Client: The target is a bacteriocin immunity protein from Lactobacillales.

Target sequence: MNDEIDLLNQITDLILDESINQTEREALIVAKLSLENNQYLPKIIADLKTDLTPLAMKNSLSKPLSPFYLQIISQEFADKYQGLGYGFGMNFGNH

Starting minibinder: SEAEELAEEIVERVEKKSPEIAYALRNLFFRGARFMKRMQADGEKVEDAIENFFKLFQQLLDQVPEDVDVDEELFEAFRDAFTKAFQ

A model of the two together, with the target as the first chain:
Amino acid sequence: MNDEIDLLNQITDLILDESINQTEREALIVAKLSLENNQYLPKIIADLKTDLTPLAMKNSLSKPLSPFYLQIISQEFADKYQGLGYGFGMNFGNH
Amino acid sequence: SEAEELAEEIVERVEKKSPEIAYALRNLFFRGARFMKRMQADGEKVEDAIENFFKLFQQLLDQVPEDVDVDEELFEAFRDAFTKAFQ
């Protein structure tokens, strides 16, 4: 019911955490503004994944951001805001 | 590709224990591989990124609440195939 509000609060808390780096803070600020402007939530999540994956691959995620990143790539967010989990864009199987 | 086939085998075994972690592994594989292909296109070396990818992949595997039927041979084959895909 208040899942977008919960996400917005979580992002706001992370933005204020002095231990995150500038790149993380900037990505979270963009996401926060997009949420506040009622942008399409699945796109906001996809953009966060796109912005944060380079940091994850370069071992540059701060401690508070690592669990957040793992949370947003989970099926819970994808199912809840994108509808279906199938067809996410990775076809491991030869369907 | 061999890397995709081995990743799917690991993911299928994880999915029996945790669909959420299996989805996360698929997501990590796809986005990580795409990012590394972009690095190569830009002339960047990917060896450190490959190592970090496998640290995250292992971190997700460690979150599965039960023992996953992924032995060292399967994981090493996946690592080798993934690394070869990027030279």
């Amino acid at each position: 019911m208040n899942d977008e509000i919960d996400l917005l609060n979580q992002i706001t808390d992370l933005i204020l955490d002095e231990s995150i780096n500038q790149t993380e803070r900037e990505a979270l600020i963009v996401a926060k503004l997009s949420l506040e402007n009622n942008q399409y939530l699945p796109k906001i999540i996809a953009d966060l994944k796109t912005d944060l994956t380079p940091l994850a691959m370069k071992n540059s995620l701060s401690k508070p951001l690592s669990p957040f990143y793992l949370q947003i790539i989970s099926q819970e967010f994808a199912d809840k805001y994108q509808g279906l989990g199938y067809g996410f864009g990775m076809n491991f199987g030869n369907h | 590709s061999e890397a995709e086939e081995l990743a799917e085998e690991i993911v299928e075994r994880v999915e029996k224990k945790s669909p959420e972690i299996a989805y996360a592994l698929r997501n990590l594989f796809f986005r990580g591989a795409r990012f590394m292909k972009r690095m190569q296109a830009d002339g960047e070396k990917v060896e450190d990124a490959i190592e970090n990818f496998f640290k995250l992949f292992q971190q997700l595997l460690d979150q599965v609440p039960e023992d996953v039927d992924v032995d060292e041979e399967l994981f090493e084959a996946f690592r080798d195939a993934f690394t070869k895909a990027f030279q």

Consultant: Every structure and outcome here comes from a computational prediction, with nothing measured in an experiment.

Client: The first variant is G32R, in the binder's second helix, where the glycine only grazes target T53 and M57. What happens?

Consultant: Predicted binding is reduced, and the binder cannot be placed reliably. Glycine has no side chain, so it probably allows a close approach that arginine obstructs. The starting sequence remains the working design.

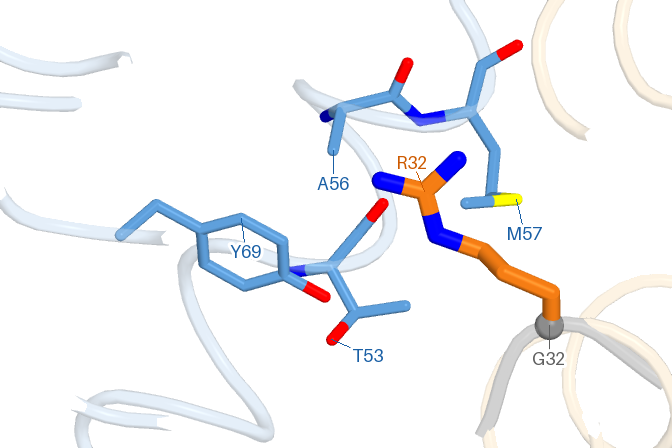
G32R laid onto the earlier pose near target T53 and M57, with the old residue gray, the new one orange and target residues blue. The close-ups each come from a single predicted structure, whose polar contacts are dashed; the discussion ignores those that don't recur across predictions.

Client: What about F30L with R31K? Binder F30 has no consistent partner, while R31 hydrogen-bonds to target T50 and lies against K49, despite their shared positive charge.

Consultant: The predicted effect is negative, and the docking becomes uncertain. Lysine keeps the charge but may lack the reach and geometry to bond with T50. This pair alone cannot tell us which change is responsible.

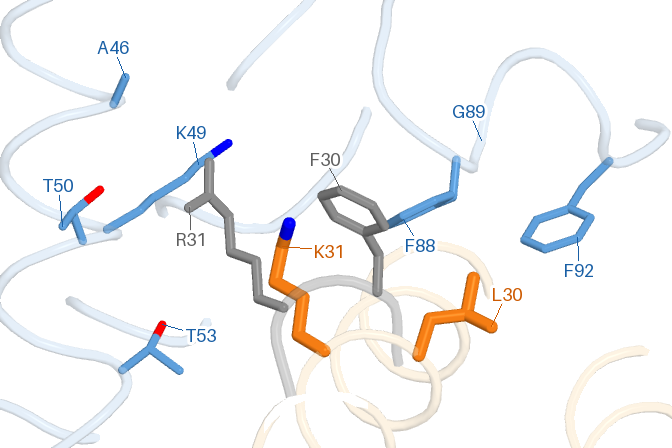
F30L and R31K, with target K49, T50, F88 and F92.

Client: In the third helix, binder A49 rests against target M57. How does A49R fare?

Consultant: It reduces predicted binding and leaves no dependable pose. A long, charged side chain is probably hard to accommodate where a methyl group meets the nonpolar methionine.

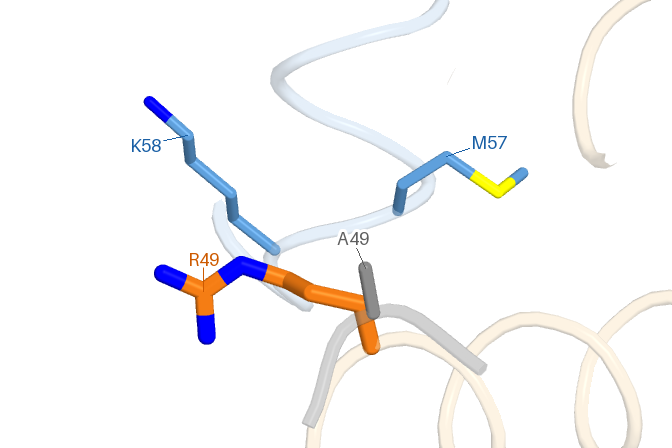
A49R beside target M57 and K58.

Client: Further along that helix, Q59 brushes target S66 and L70. What does Q59Y do?

Consultant: Predicted binding is essentially unchanged. The tyrosine settles against target L70, and binder R31 gains a hydrogen bond to the backbone of target H95. These additions bring no clear benefit, so the working design keeps Q59.

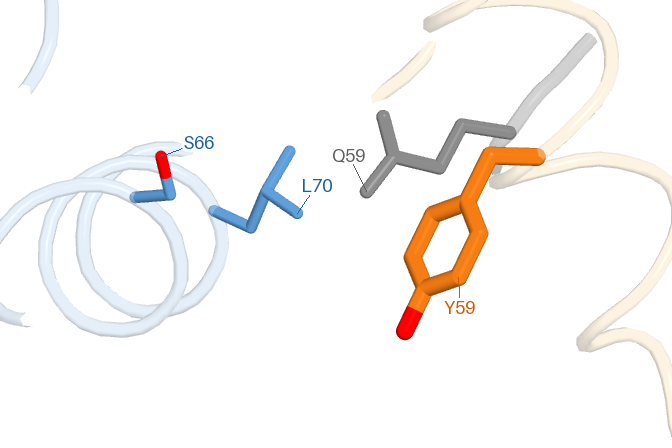
Q59Y with target S66 and L70.

Client: Binder N52 hydrogen-bonds to the backbone of target M57 and touches both M57 and N59. And if we consider N52L?

Consultant: The predicted effect is negative, with no trustworthy placement of the binder. Leucine is close to asparagine in size, but its side chain cannot form a hydrogen bond, which is the likely cost.

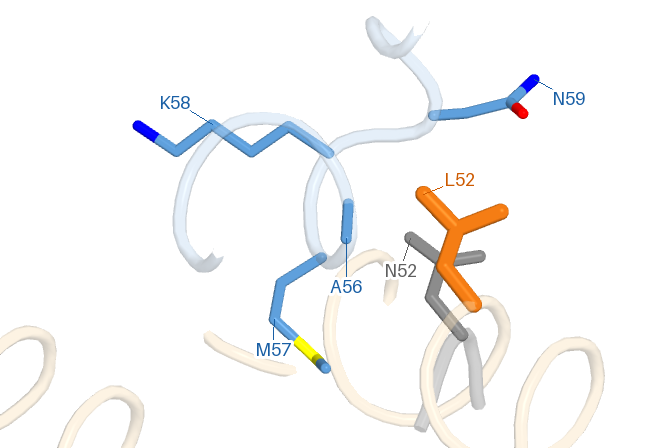
N52L near target M57, K58 and N59.

Client: In the second helix, binder R26 lies against target F92. What comes of R26M?

Consultant: Predicted binding is greatly improved, and this variant becomes the working design. Methionine touches the same F92, so the contacts alone do not explain the gain. A flexible, uncharged side chain may suit this hydrophobic part of the target loop better than arginine does.

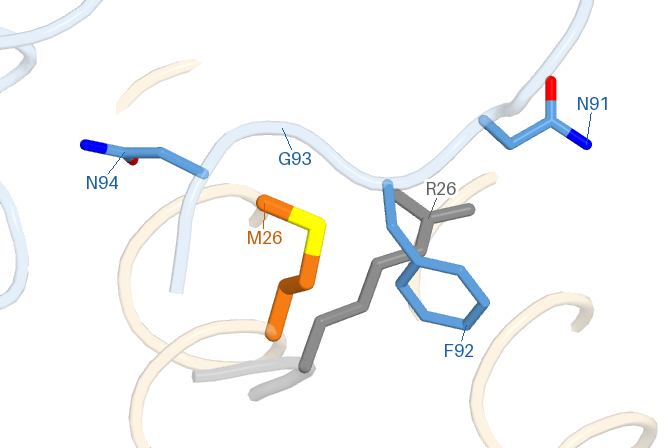
R26M with the target stretch from N91 to N94.

Client: With M26 in place, how about V11M? That valine, in the binder's first helix, only just reaches target F92.

Consultant: Here predicted binding is reduced, although the methionine makes fuller contact with F92. The cause is unclear; the longer side chain might disturb the binder's own packing.

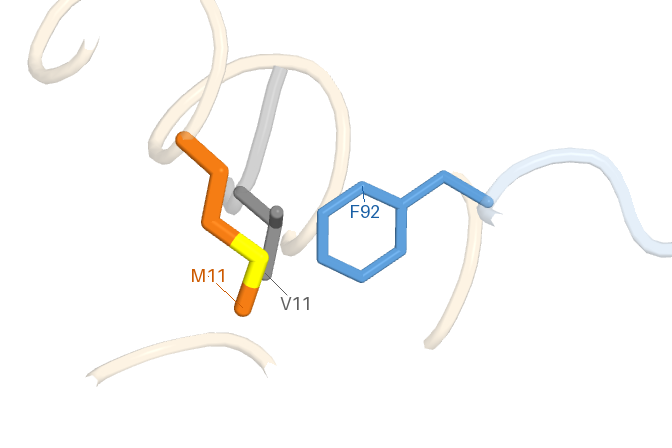
V11M next to target F92.

Client: Binder L60, in the third helix, sits against target L70. What is the effect of L60V?

Consultant: The predicted effect is negative. Valine scarcely reaches L70, the binder shifts, and its E8 loses contact with target F92. Leucine's extra length seems to help seat this end of the helix.

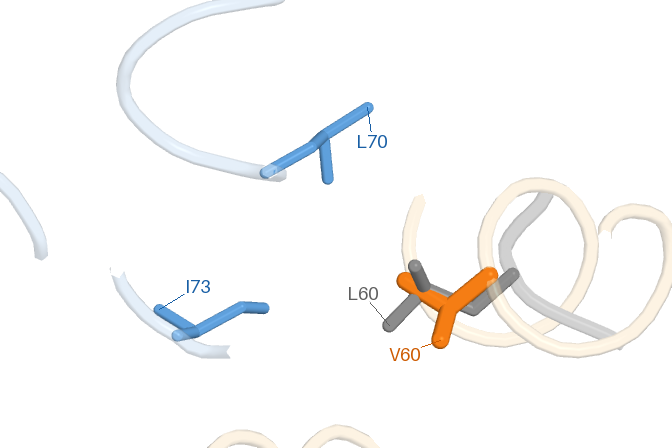
L60V with target L70 and I73.

Client: A49Q replaces the binder alanine that leans on target M57. How does it compare?

Consultant: Predicted binding is reduced. Glutamine still touches M57, but binder E44 loses its salt bridge to target K58, and binder E8 leaves target F92. Since arginine also does poorly here, size looks a likelier problem than charge alone.

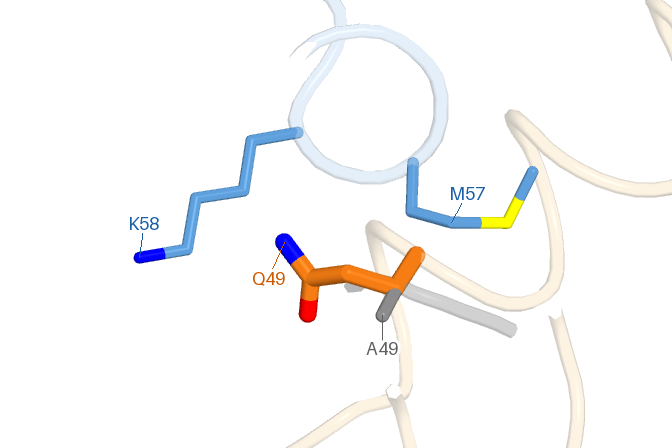
A49Q beside target M57 and K58.

Client: Next, Y23H and A24L come together in the second helix. Y23 contacts target S74, Q75 and E76, and A24 contacts target I73 and S74. What follows?

Consultant: The predicted effect is strongly negative, and no reliable complex emerges. Histidine may cover less of the target than tyrosine, and leucine may crowd I73 and S74, but this variant does not separate the two.

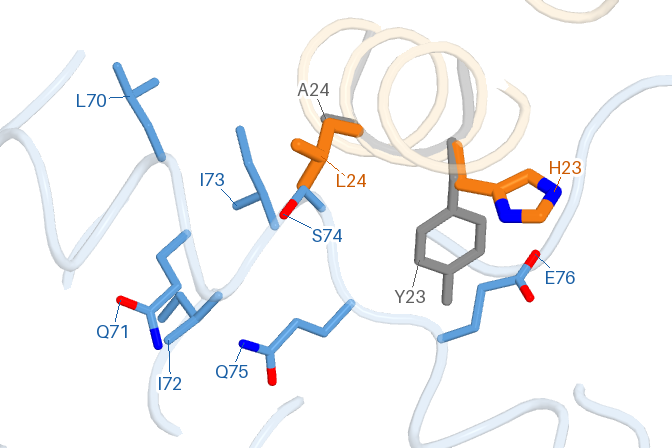
Y23H and A24L laid onto the earlier pose, near target I73, S74, Q75 and E76.

Client: Binder E12, in the first helix, makes no lasting contact with the target. Does E12S matter?

Consultant: It reduces predicted binding. Serine has no steady partner either, so the contacts offer no explanation. Its weaker tendency to form a helix is one possibility.

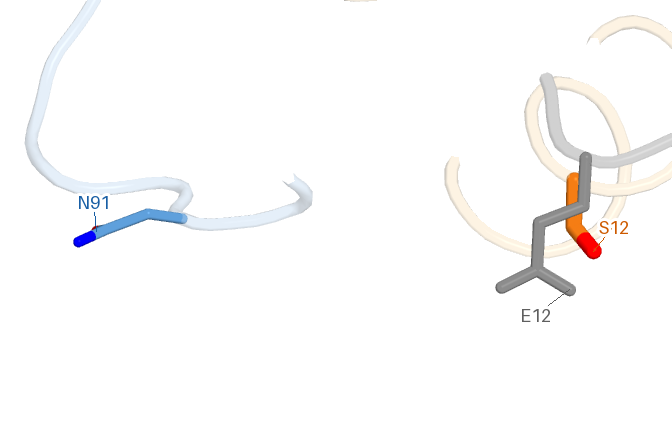
E12S with target N91.

Client: What about A24G with N27T? Binder A24 rests on target I73 and S74, and N27, a helical turn away, hydrogen-bonds to the backbone of I73.

Consultant: Predicted binding is improved, and both changes join M26 in the working design. G24 only skims I73 and S74, while T27 lies against target K49 and I73. Binder M26 picks up target Y86, and the charge of binder R31 is no longer close to that of K49. Snugger packing and less repulsion may both help, though neither change can be credited alone.

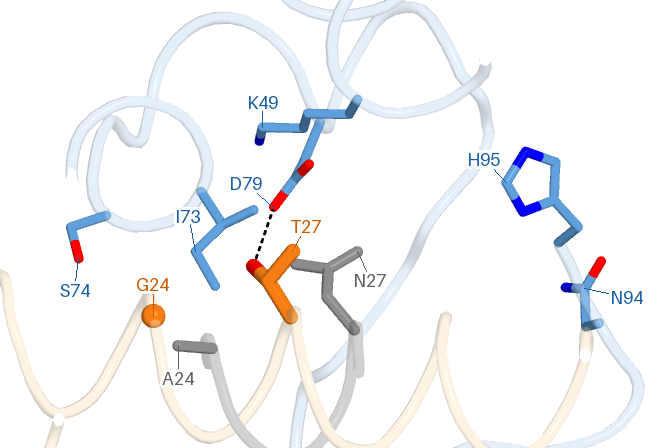
A24G and N27T with target K49, I73 and S74.

Client: Binder R31 now touches target K49 and H95 and hydrogen-bonds to T50. How does R31M turn out?

Consultant: The predicted effect is negative. Methionine stays against K49 but gives up the T50 bond and the H95 contact. It can apparently stand in for arginine's nonpolar stem, but not for its polar tip.

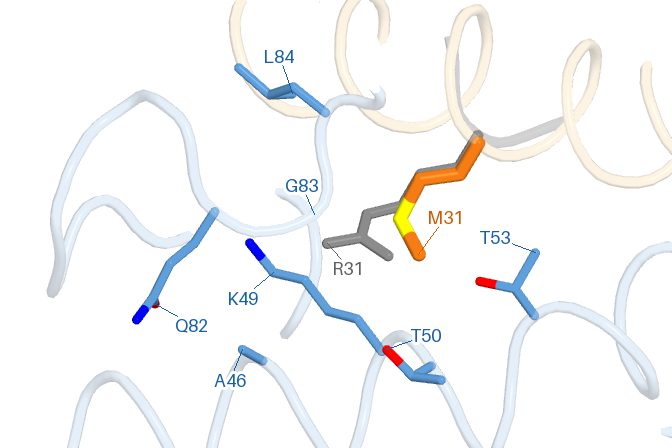
R31M near target A46, K49, T50 and T53.

Client: And G24L, at the binder glycine that lightly touches target I73 and S74?

Consultant: Predicted binding is sharply reduced, and the binder's position becomes uncertain. There is probably too little room for leucine against the target helix. That suggests leucine could also account for the earlier loss with Y23H and A24L, leaving the histidine's effect unknown.

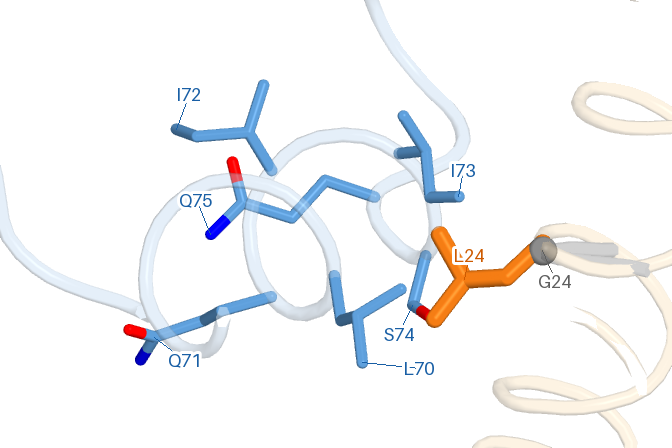
G24L laid onto the earlier pose, near target I73 and S74.

Client: Binder A7, in the first helix, has no regular contact with the target. What does A7L bring?

Consultant: The predicted effect is positive, so L7 enters the working design. The leucine has no steady target contact either, and binder M26 loses target Y86, so the contacts do not account for the gain. Leucine may improve packing within the binder.

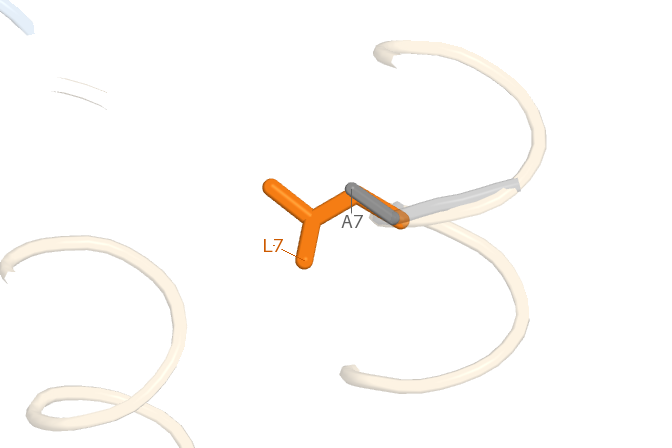
A7L with the old binder laid onto the new pose and no target residue near enough to draw.

Client: Another variant combines G32W and D48V. Binder G32 grazes target T53 and M57, and D48, in the third helix, grazes M57. What is the result?

Consultant: Predicted binding is greatly reduced. Tryptophan presses against target T53, A56 and M57 and hydrogen-bonds to Y69, while valine brushes M57 and K58. The binder shifts: its R31 and F35 reach target T53, but Y23 loses target S74 and E76, T27 loses target K49, and the charge of R31 moves close to K49 again. The large ring probably levers the helix out of position, although D48V may contribute.

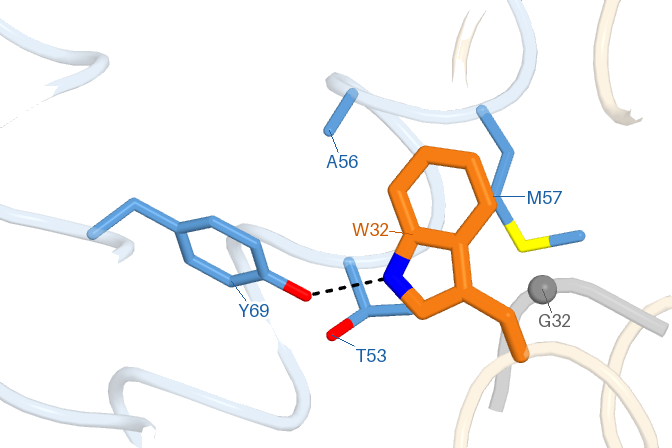
G32W among target T53, A56, M57 and Y69.

Client: Binder F35, in the second helix, lies across target P54, M57 and K58. How does F35M do?

Consultant: The predicted effect is strongly negative. Methionine touches the same residues, so the difference presumably lies in the quality of the fit. A broad, rigid ring may cover this patch better than a thin, flexible chain.

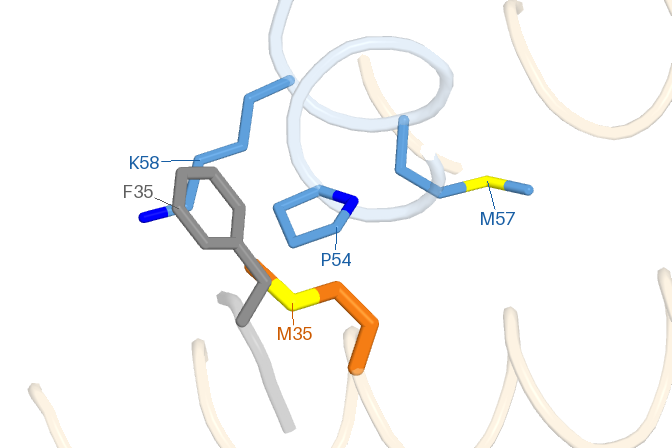
F35M with target P54, M57 and K58.

Client: What about R31K by itself? In the working design, the arginine touches target K49 and hydrogen-bonds to T50.

Consultant: Predicted binding is reduced by a large margin. Lysine keeps the K49 contact but lacks the T50 bond, and binder T27 loses K49. New contacts from binder E4 and L7 to target F92 do not compensate. Together with R31M, this points to arginine's guanidinium group, whose hydrogen bonding a positive charge alone does not seem to replace.

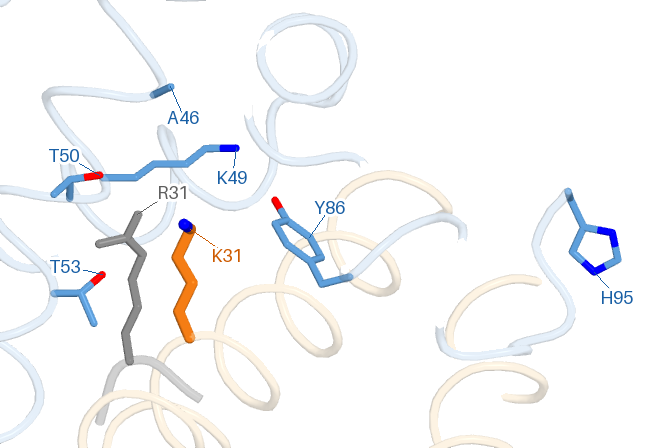
R31K near target K49, T50, Y86 and H95.

Client: How about E20L with N52F? Binder E20, in the second helix, has only a glancing contact with target S74. N52 touches target M57 and N59 and bonds to the M57 backbone.

Consultant: The pair has a large negative predicted effect. Leucine meets target E76, and phenylalanine lies against M57, K58 and N59 without the hydrogen bond. Losing that bond would fit the N52L result, though E20L may share the blame.

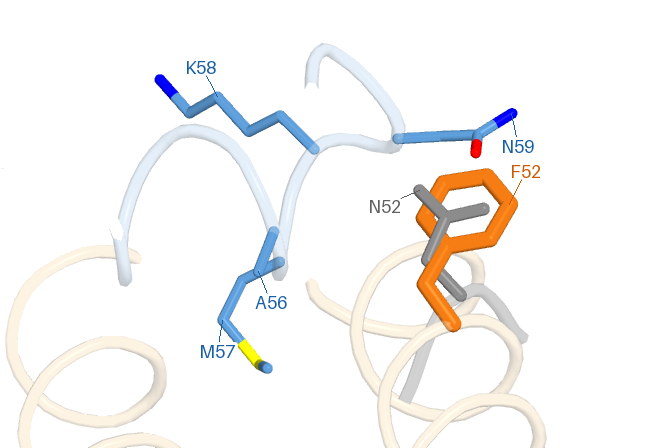
N52F beside target M57, K58 and N59.

Client: Which design comes out best overall?

Consultant: The one carrying A7L, A24G, R26M and N27T. Its predicted binding is greatly improved over the start, and its interface is modelled with confidence.

Final sequence: SEAEELLEEIVERVEKKSPEIAYGLMTLFFRGARFMKRMQADGEKVEDAIENFFKLFQQLLDQVPEDVDVDEELFEAFRDAFTKAFQ

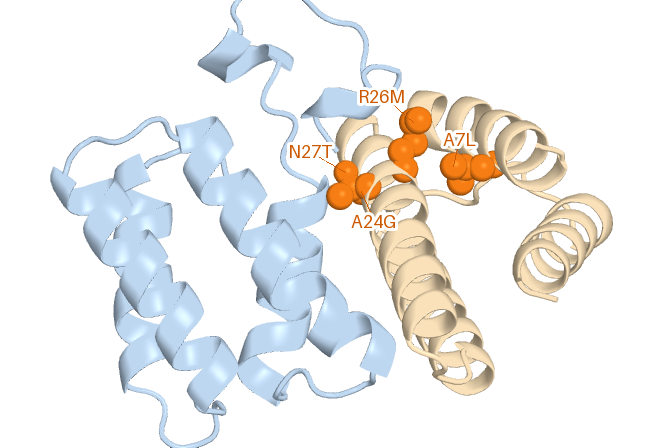
The whole final complex, with the target pale blue, the binder pale orange and the side chains that differ from the start as orange spheres.

Client: So what does this target want from a binder?

Consultant: The predictions favor an interface carried by the binder's second and third helices. On the second, they favor methionine at 26 near the target's aromatic loop, where it meets F88 in the final model, arginine at 31 to bond with target T50, and phenylalanine at 35 over target P54, M57 and K58. Binder G24 and T27 are favored as a pair beside target I73, and in the final model T27 also bonds to that residue's backbone. Binder Y23 covers target S74 to E76, though it is never changed alone.

On the third helix, they favor a small alanine at 49 against target M57, asparagine at 52 to bond with the M57 backbone, and leucine at 60 to reach target L70. In the preceding loop, binder E44 pairs with target K58. The first helix matters even where it has little target contact, with L7, V11 and E12 each preferred to the alternative seen.

They disfavor bulky side chains at binder positions 24, 32 and 49, replacements that give up the hydrogen bonds at 31 and 52, a flexible chain at 35 and a shorter one at 60. Extra contacts alone do not ensure better predicted binding, especially when making them displaces the helices.